The target is a CBM2 domain-containing protein from Actinomycetes.

Target sequence: MSYAVVGQWNGGFQADVRVTAGSAPIRGWTVRWTYANGQTVAQSWSATITSSGSSVTATNVAYNGSLGAGASTTFGLIGSWTGSNTAPTPTCTATT

Starting nanobody, with each chain numbered sequentially as shown: DVQLVESGGGLVQPGGSLRLSCAASGFIDSIKPMGWFRQAPGKEREFIGSIFMSDGGIFYAVSEKGRFTISRDNSKNTLYLQMNSLRPEDTAVYYCAAFAYRYGSNKLYWGQGTLVTVSS

This is the structural model for those sequences.
């Protein structure tokens, strides 16, 4: 699973987040990360995103929650940043 | 890939209006939101806002103060920027951008830009 900043401009960025199933298939996923620099999510697609303070939770949508073993799906977002934009390390919880 | 062509730039007087267009072609089904940026001479590229082409959901950067309106024509795969009450400070190259899923990841594509000059 990965979080990559794929575009950055003054005050904003685009990120690509990849969810990869392990050795077992999954039927849903929840990805969590914490922004260290006060970043926020402005728009997102292919996931339902909610935030509490610096903590972000992204859950699958209807069409991308089921993944075969080793399969991947992605979601994307546009976010805001000031000063610094350190990429977080996401964690993933799956429904089997 | 995704190709973006801006048009509508030019010379306009302070207080005037201008409408920019951006035509998208290529792998347009991969586009999520589209947006507008600008870069004034000697300044960093500035985000204006973005719109989901499918449902029209819009995000505006806070610096716009309501003078600019983003819209789209989904049947023509065209993004618009309506600029009103133009000021000399709005002089910049205006870029169209597409936030698109290509080659297994989300990517950012840019047009060549169209110059807007606001001068009396």
């Amino acid at each position: 699973m990965s979080y990559a900043v794929v575009g950055q401009w003054n005050g904003g960025f685009q990120a690509d987040v990849r969810v990869t199933a392990g050795s077992a298939p999954i039927r849903g996923w929840t990805v969590r990360w914490t922004y260290a620099n006060g970043q926020t999510v402005a728009q997102s697609w292919s996931a339902t995103i909610t935030s509490s303070g610096s903590s972000v939770t992204a859950t699958n949508v209807a069409y991308n929650g089921s993944l075969g073993a080793g399969a991947s799906t992605t979601f994307g977002l546009i976010g805001s940043w000031t000063g610094s934009n350190t990429a977080p390390t996401p964690t993933c919880t799956a429904t089997t | 890939d995704v190709q973006l062509v801006e048009s509508g730039g030019g010379l306009v007087q302070p207080g005037g209006s201008l409408r920019l267009s951006c035509a998208a072609s290529g792998f347009i089904d991969s586009i999520k939101p589209m947006g507008w940026f600008r870069q004034a001479p000697g300044k960093e590229r500035e985000f204006i806002g973005s719109i989901f082409m499918s449902d029209g959901g819009i995000f505006y950067a806070v610096s716009e103060k309501g003078r600019f309106t983003i819209s789209r024509d989904n049947s023509k795969n065209t993004l618009y920027l309506q600029m009103n009450s133009l000021r000399p400070e709005d002089t910049a190259v205006y870029y169209c951008a597409a936030f698109a899923y290509r080659y297994g990841s989300n990517k950012l594509y840019w047009g060549q830009g169209t110059l807007v000059t606001v001068s009396s």

Every structure and outcome here is a computer prediction, with nothing measured in a lab.

What does P33→T/S105→K do to the binder? This variant is predicted to bind more weakly, so the starting design remains the parent sequence. In the parent, P33 of CDR1 rests against target W45, while S105 of CDR3 only grazes target D16 and R18. The variant cannot be placed reliably on the target, and the loss cannot be assigned to either substitution.

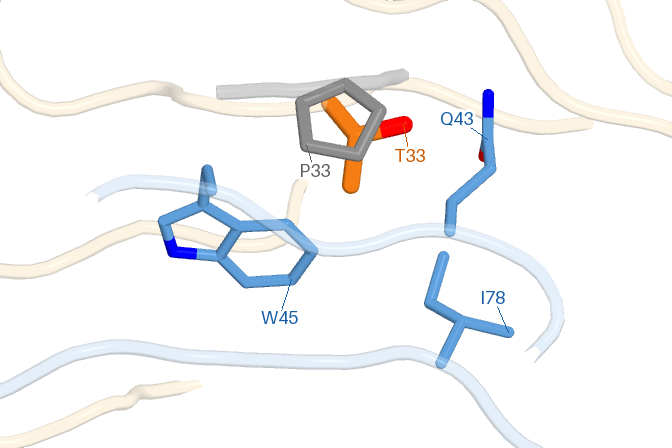
P33→T is laid onto the parent's pose, with the old side chain gray, the new one orange and target Q43, W45 and I78 blue. Dashes in these pictures mark polar contacts in a single prediction; the text follows the consensus of the predictions, so the two can differ.

How does S105→R fare alone? Predicted binding is about the same, and the parent sequence stays. Arginine is much longer than serine and could pair with an acid, but here it makes the same glancing contact with target D16 and R18.

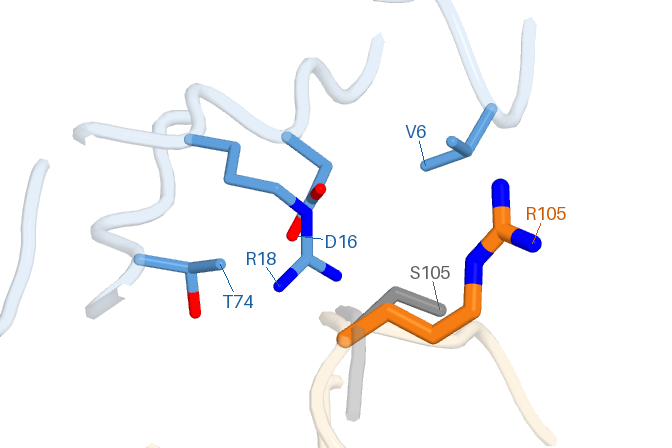
S105→R is shown with target V6, D16, R18 and T74.

What follows from F99→I/N106→H in CDR3? The variant underperforms badly in silico and is dropped. The parent's F99 lies against target W9, Q14, W45 and I78. Its N106 fits against target D16 and W45, hydrogen-bonding to both and to the backbone of target F75. No dependable pose emerges for the variant, which suggests that at least one of these well-connected side chains is hard to replace.

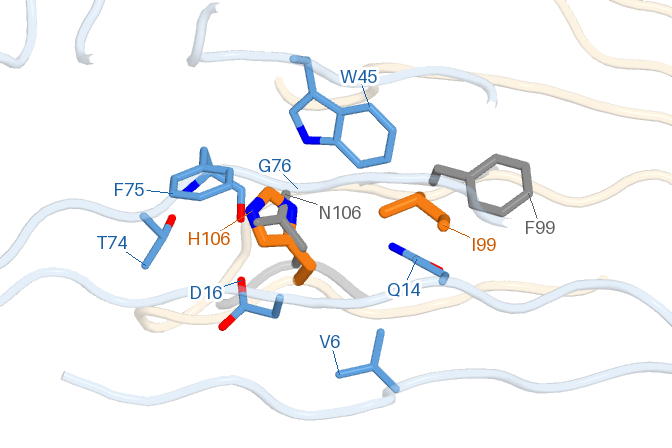
F99→I/N106→H is overlaid on the parent's pose, with target V6, Q14, D16, W45, T74, F75 and G76.

Does P33→V change anything? It comes out about level in the prediction and is not kept. Whereas proline touches target W45, valine meets target W9 in a different binding pose. The tie therefore does not show that valine can do proline's job.

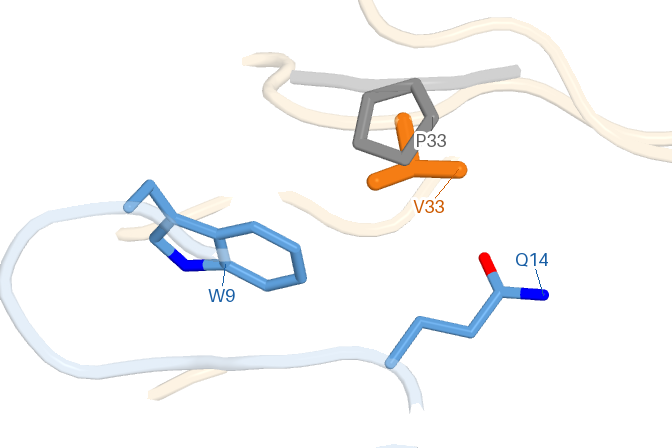
P33→V appears with target W9 and Q14, the old binder laid onto the new pose.

What is the effect of F52→L/K107→R? The pair is predicted to strengthen binding, and the variant becomes the parent sequence. In CDR2, F52 lies against target Q43 and W45, while the smaller leucine keeps only Q43. In CDR3, residue 107 holds its backbone hydrogen bond to target Q14. Elsewhere, binder F47 gains contact with target I78, and the backbone of binder G57 bonds to target Q43. Leucine may let CDR2 settle closer, though neither substitution is tested alone.

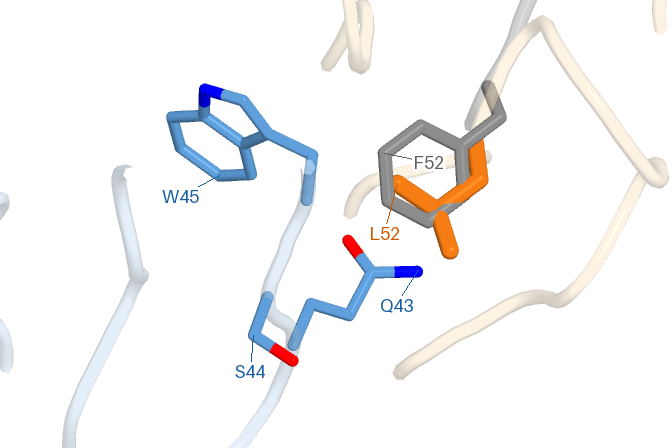
F52→L is shown with target Q43, S44 and W45.

Where does I58→V/R107→Y leave the design? It comes out behind in the prediction and is set aside. Residue 58 of CDR2 only brushes target Q43 either way. Tyrosine at 107 loses the backbone hydrogen bond to target Q14, and binder N106 loses its backbone bond to target D16. Binder Y101 and G104 gain hydrogen bonds to target T74, and binder S105 gains one to target R18. CDR3 may be shifting into a poorer fit despite these new bonds.

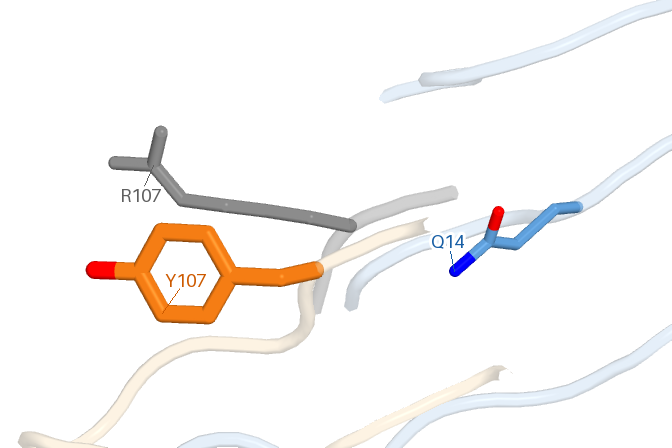
R107→Y is drawn beside target Q14.

What happens with G104→Y in CDR3? Predicted binding hardly moves, and the parent sequence keeps glycine. Both residues hydrogen-bond to target R18 through their backbone, which probably explains why adding a large ring matters so little.

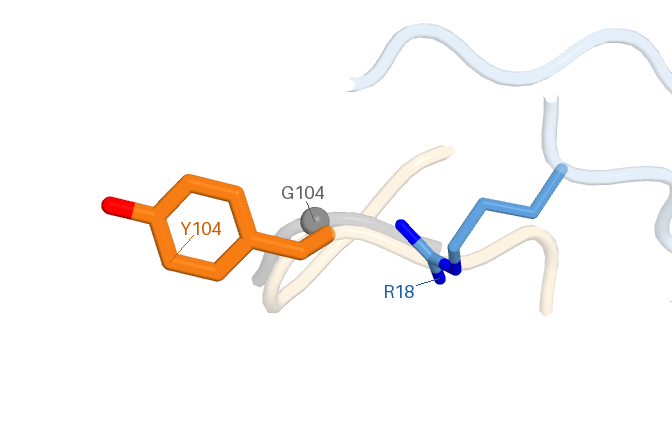
G104→Y is shown next to target R18.

How does P33→A/S105→R compare with the parent sequence? It outperforms it in silico, and both substitutions are carried forward. Alanine trades proline's close contact with target W45 for a light touch on target W45 and I78. Arginine, like serine, only skims target D16 and R18. Since S105→R alone made no difference earlier, alanine may be helping by relaxing CDR1, but that test used a different parent and the contacts show no clear gain.

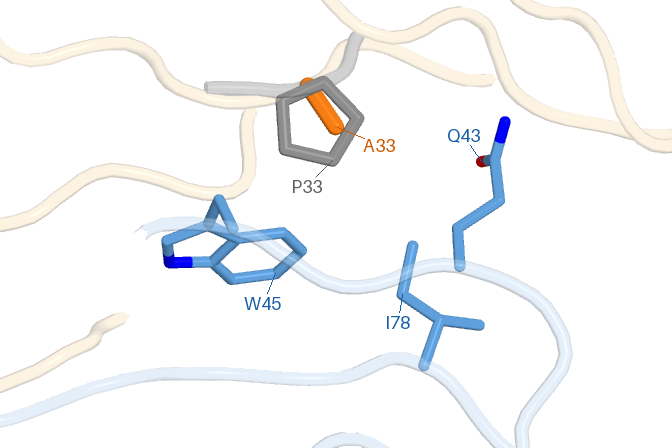
P33→A appears with target Q43, W45 and I78.

Does I28→T in CDR1 matter? The prediction is essentially unchanged, so isoleucine stays. Neither residue keeps a lasting contact with the target. Binder F47 loses its contact with target I78, apparently at little cost.

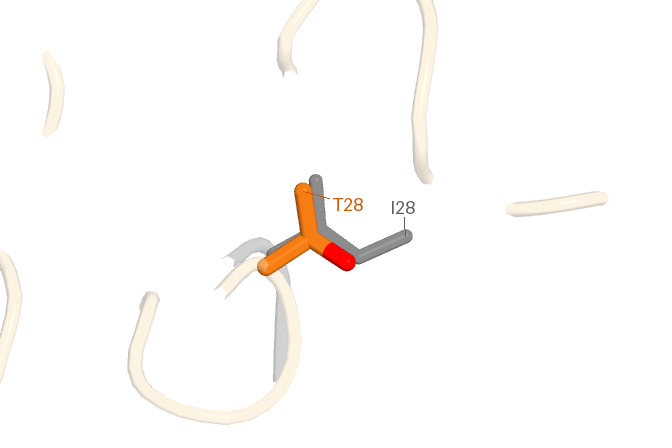
I28→T is shown with no target residue near enough to draw.

What comes of Y101→L in CDR3? The variant is predicted to bind more tightly and takes over as the parent sequence. Leucine rests on target T74 as tyrosine does, and the backbone of binder G104 gains a hydrogen bond to that threonine. Binder F47 loses contact with target I78, and binder R107 loses its backbone bond to target Q14. A smaller hydrophobic side chain may let the loop sit better around target T74, outweighing those losses.

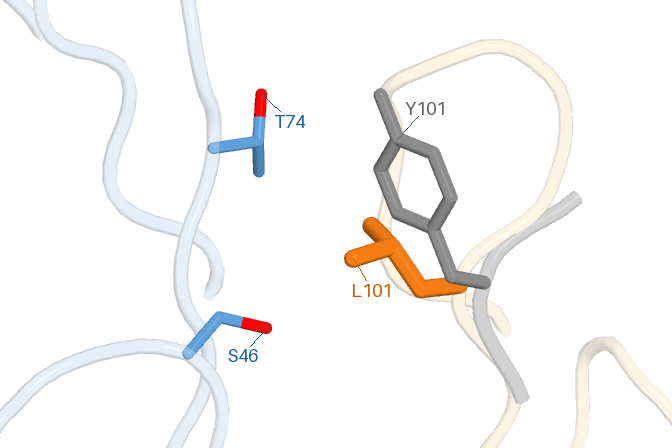
Y101→L is drawn with target S46 and T74.

How does the binder respond to S50→Y/R105→N? It falls far behind in the prediction, and the pair is discarded. In the current parent, S50 of CDR2 hydrogen-bonds to target Q43. Binder R105 now forms a salt bridge with target D16 and lies against target R18, despite the two arginines' like charge. The variant has no reliable pose. Tyrosine may crowd a space suited to serine, and asparagine cannot form the salt bridge, so either could be responsible.

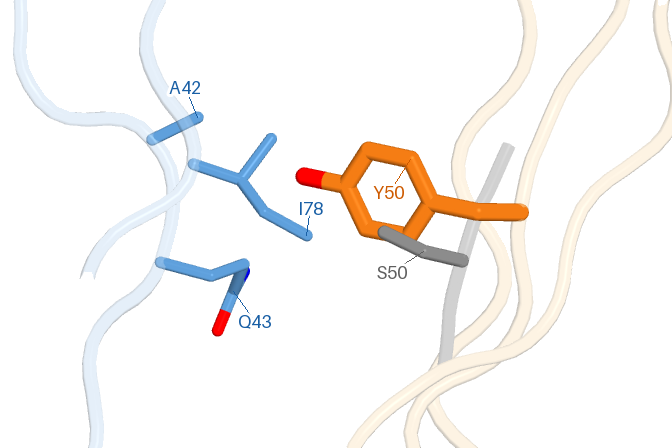
S50→Y is shown with target A42, Q43 and I78.

What about G57→R in CDR2? This substitution is predicted to weaken binding greatly and is not adopted. The binder's backbone hydrogen bond to target Q43 survives, so the contacts do not explain the result. Glycine may allow a backbone shape or a close approach that arginine makes costly.

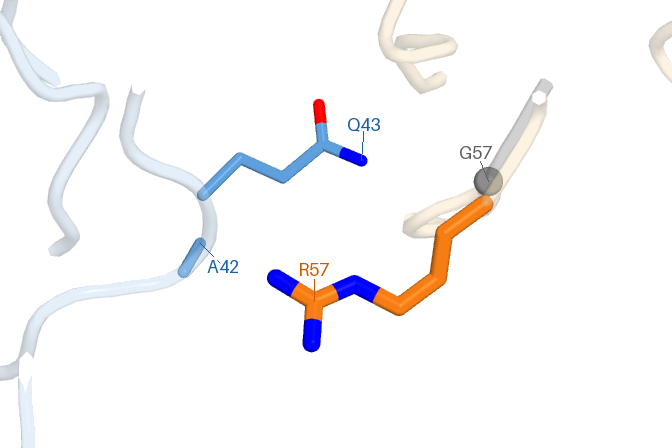
G57→R appears beside target A42 and Q43.

What does L101→N/L108→T do in CDR3? The variant underperforms by a wide margin in silico, and both leucines stay. Asparagine replaces leucine's packing against target T74 with a hydrogen bond. Threonine bonds to target Q14, where binder L108 only grazes target W9 and Q14. Binder A33 and F47 gain contact with target W45 and I78, respectively, but binder G104 loses its bond to target T74. Polar groups must shed water to bind, and the new hydrogen bonds may not repay that cost.

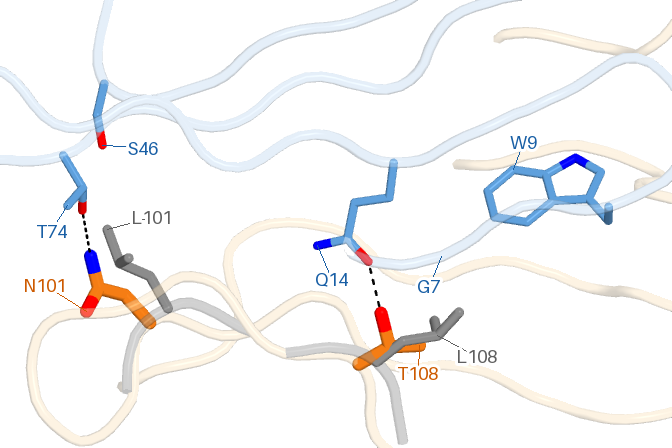
L101→N/L108→T is drawn with target G7, W9, Q14, S46 and T74.

How does L52→E fare? The variant is predicted to bind more weakly, leaving the parent sequence as it is. Leucine sits snugly against target Q43, whereas glutamate only brushes target Q43, S44 and W45. The likely problem is lost packing, together with a negative charge that none of these neighbors can balance.

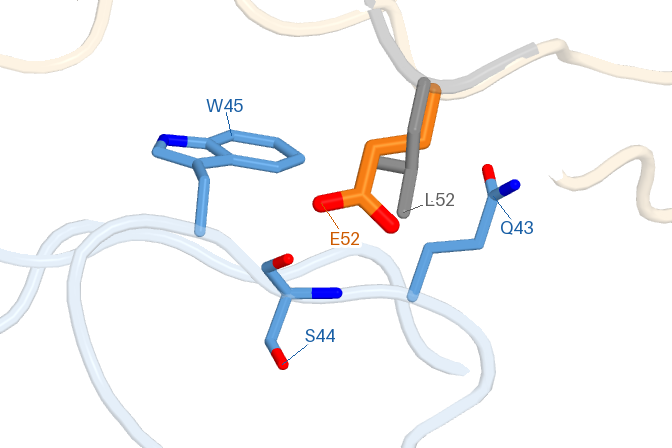
L52→E is shown with target Q43, S44 and W45.

Does R102→L in CDR3 make a difference? It comes out ahead in the prediction and joins the parent sequence. Neither arginine nor leucine touches the target consistently, so direct contacts offer no explanation. An effect on the loop's shape or charge is possible.

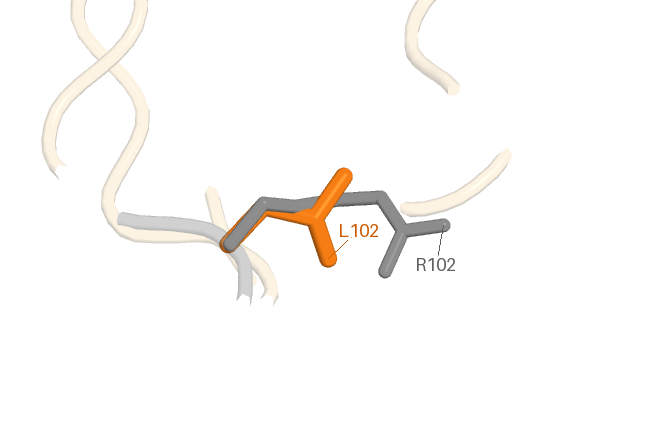
R102→L appears with no target residue close enough to include.

What results from reversing a charge with R105→D? The substitution is predicted to weaken binding, so arginine is retained. Arginine pairs with target D16 and lies against the like-charged target R18. Aspartate instead pairs with R18 and sits near the like-charged D16. Each has one attraction and one repulsion, but only arginine adds packing against R18, which may decide the matter.

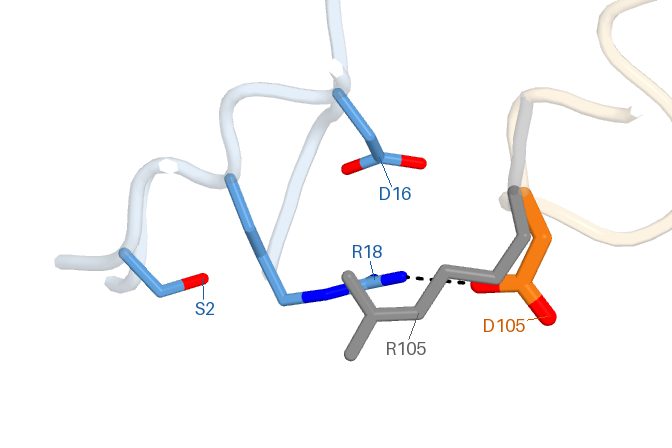
R105→D is drawn with target S2, D16 and R18.

Where does L52→Q/R107→K land? It comes out behind in the prediction and is not carried forward. In this parent, L52 contacts both target Q43 and W45. Glutamine keeps Q43 and bonds to the backbone of target S44 but gives up W45, which binder L101 now touches. Residue 107 has only slight contact with target Q14 either way. Together with L52→E, this suggests that position 52 prefers a nonpolar side chain, although lysine's share is not isolated.

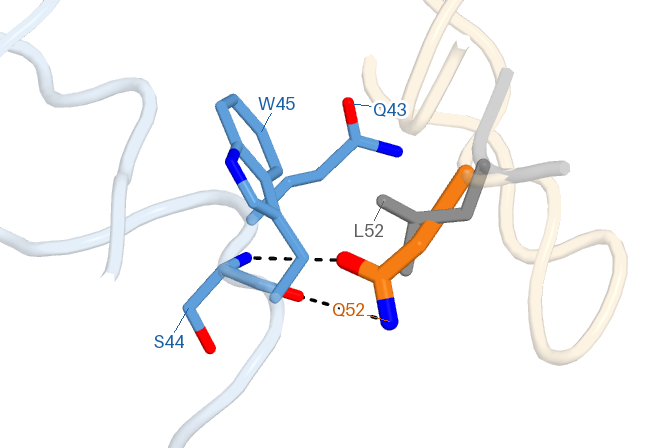
L52→Q is shown with target Q43, S44 and W45.

The best design overall carries P33→A/F52→L/Y101→L/R102→L/S105→R/K107→R. It far outperforms the starting nanobody in silico, and its interface is predicted with confidence.

Final sequence: DVQLVESGGGLVQPGGSLRLSCAASGFIDSIKAMGWFRQAPGKEREFIGSILMSDGGIFYAVSEKGRFTISRDNSKNTLYLQMNSLRPEDTAVYYCAAFALLYGRNRLYWGQGTLVTVSS

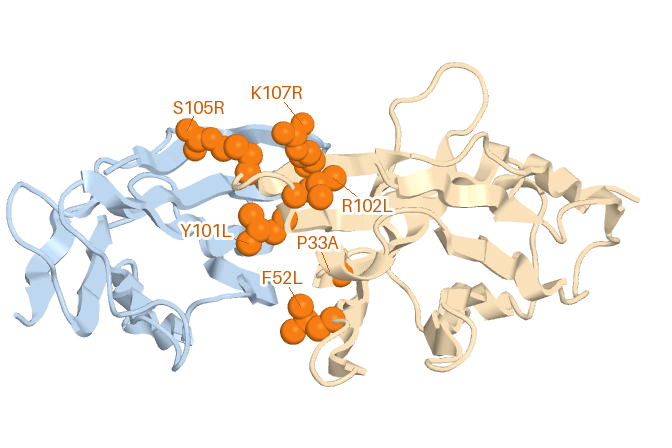
The final complex has the target in pale blue and the binder in pale orange, with side chains that differ from the start as orange spheres.

Against this target, the predictions favor a binder that covers the two tryptophans, W9 and W45. The binder's aromatic F37 and F47 meet target W9, its K32 and L52 meet target W45, and its F99 spans both. Binder N106 supplies a compact amide that hydrogen-bonds to target D16, W45 and the backbone of F75.

Around target Q43, the favored binder has a small hydrogen-bonding S50, a nonpolar L52, glycine at 57 and an aromatic F59. In CDR3, the predictions prefer leucine at 101 against target T74, leucine at 102 for reasons the contacts leave open, and arginine over aspartate at 105 beside target D16 and R18. Binder A33 and R107 are supported only as members of pairs.

The predictions argue against acids at binder positions 52 and 105, and against arginine at 57. With less certainty about the individual substitutions, they also disfavor replacing F99 and N106 together, tyrosine at 50 or 107, and polar residues at 101 and 108, even when those add hydrogen bonds.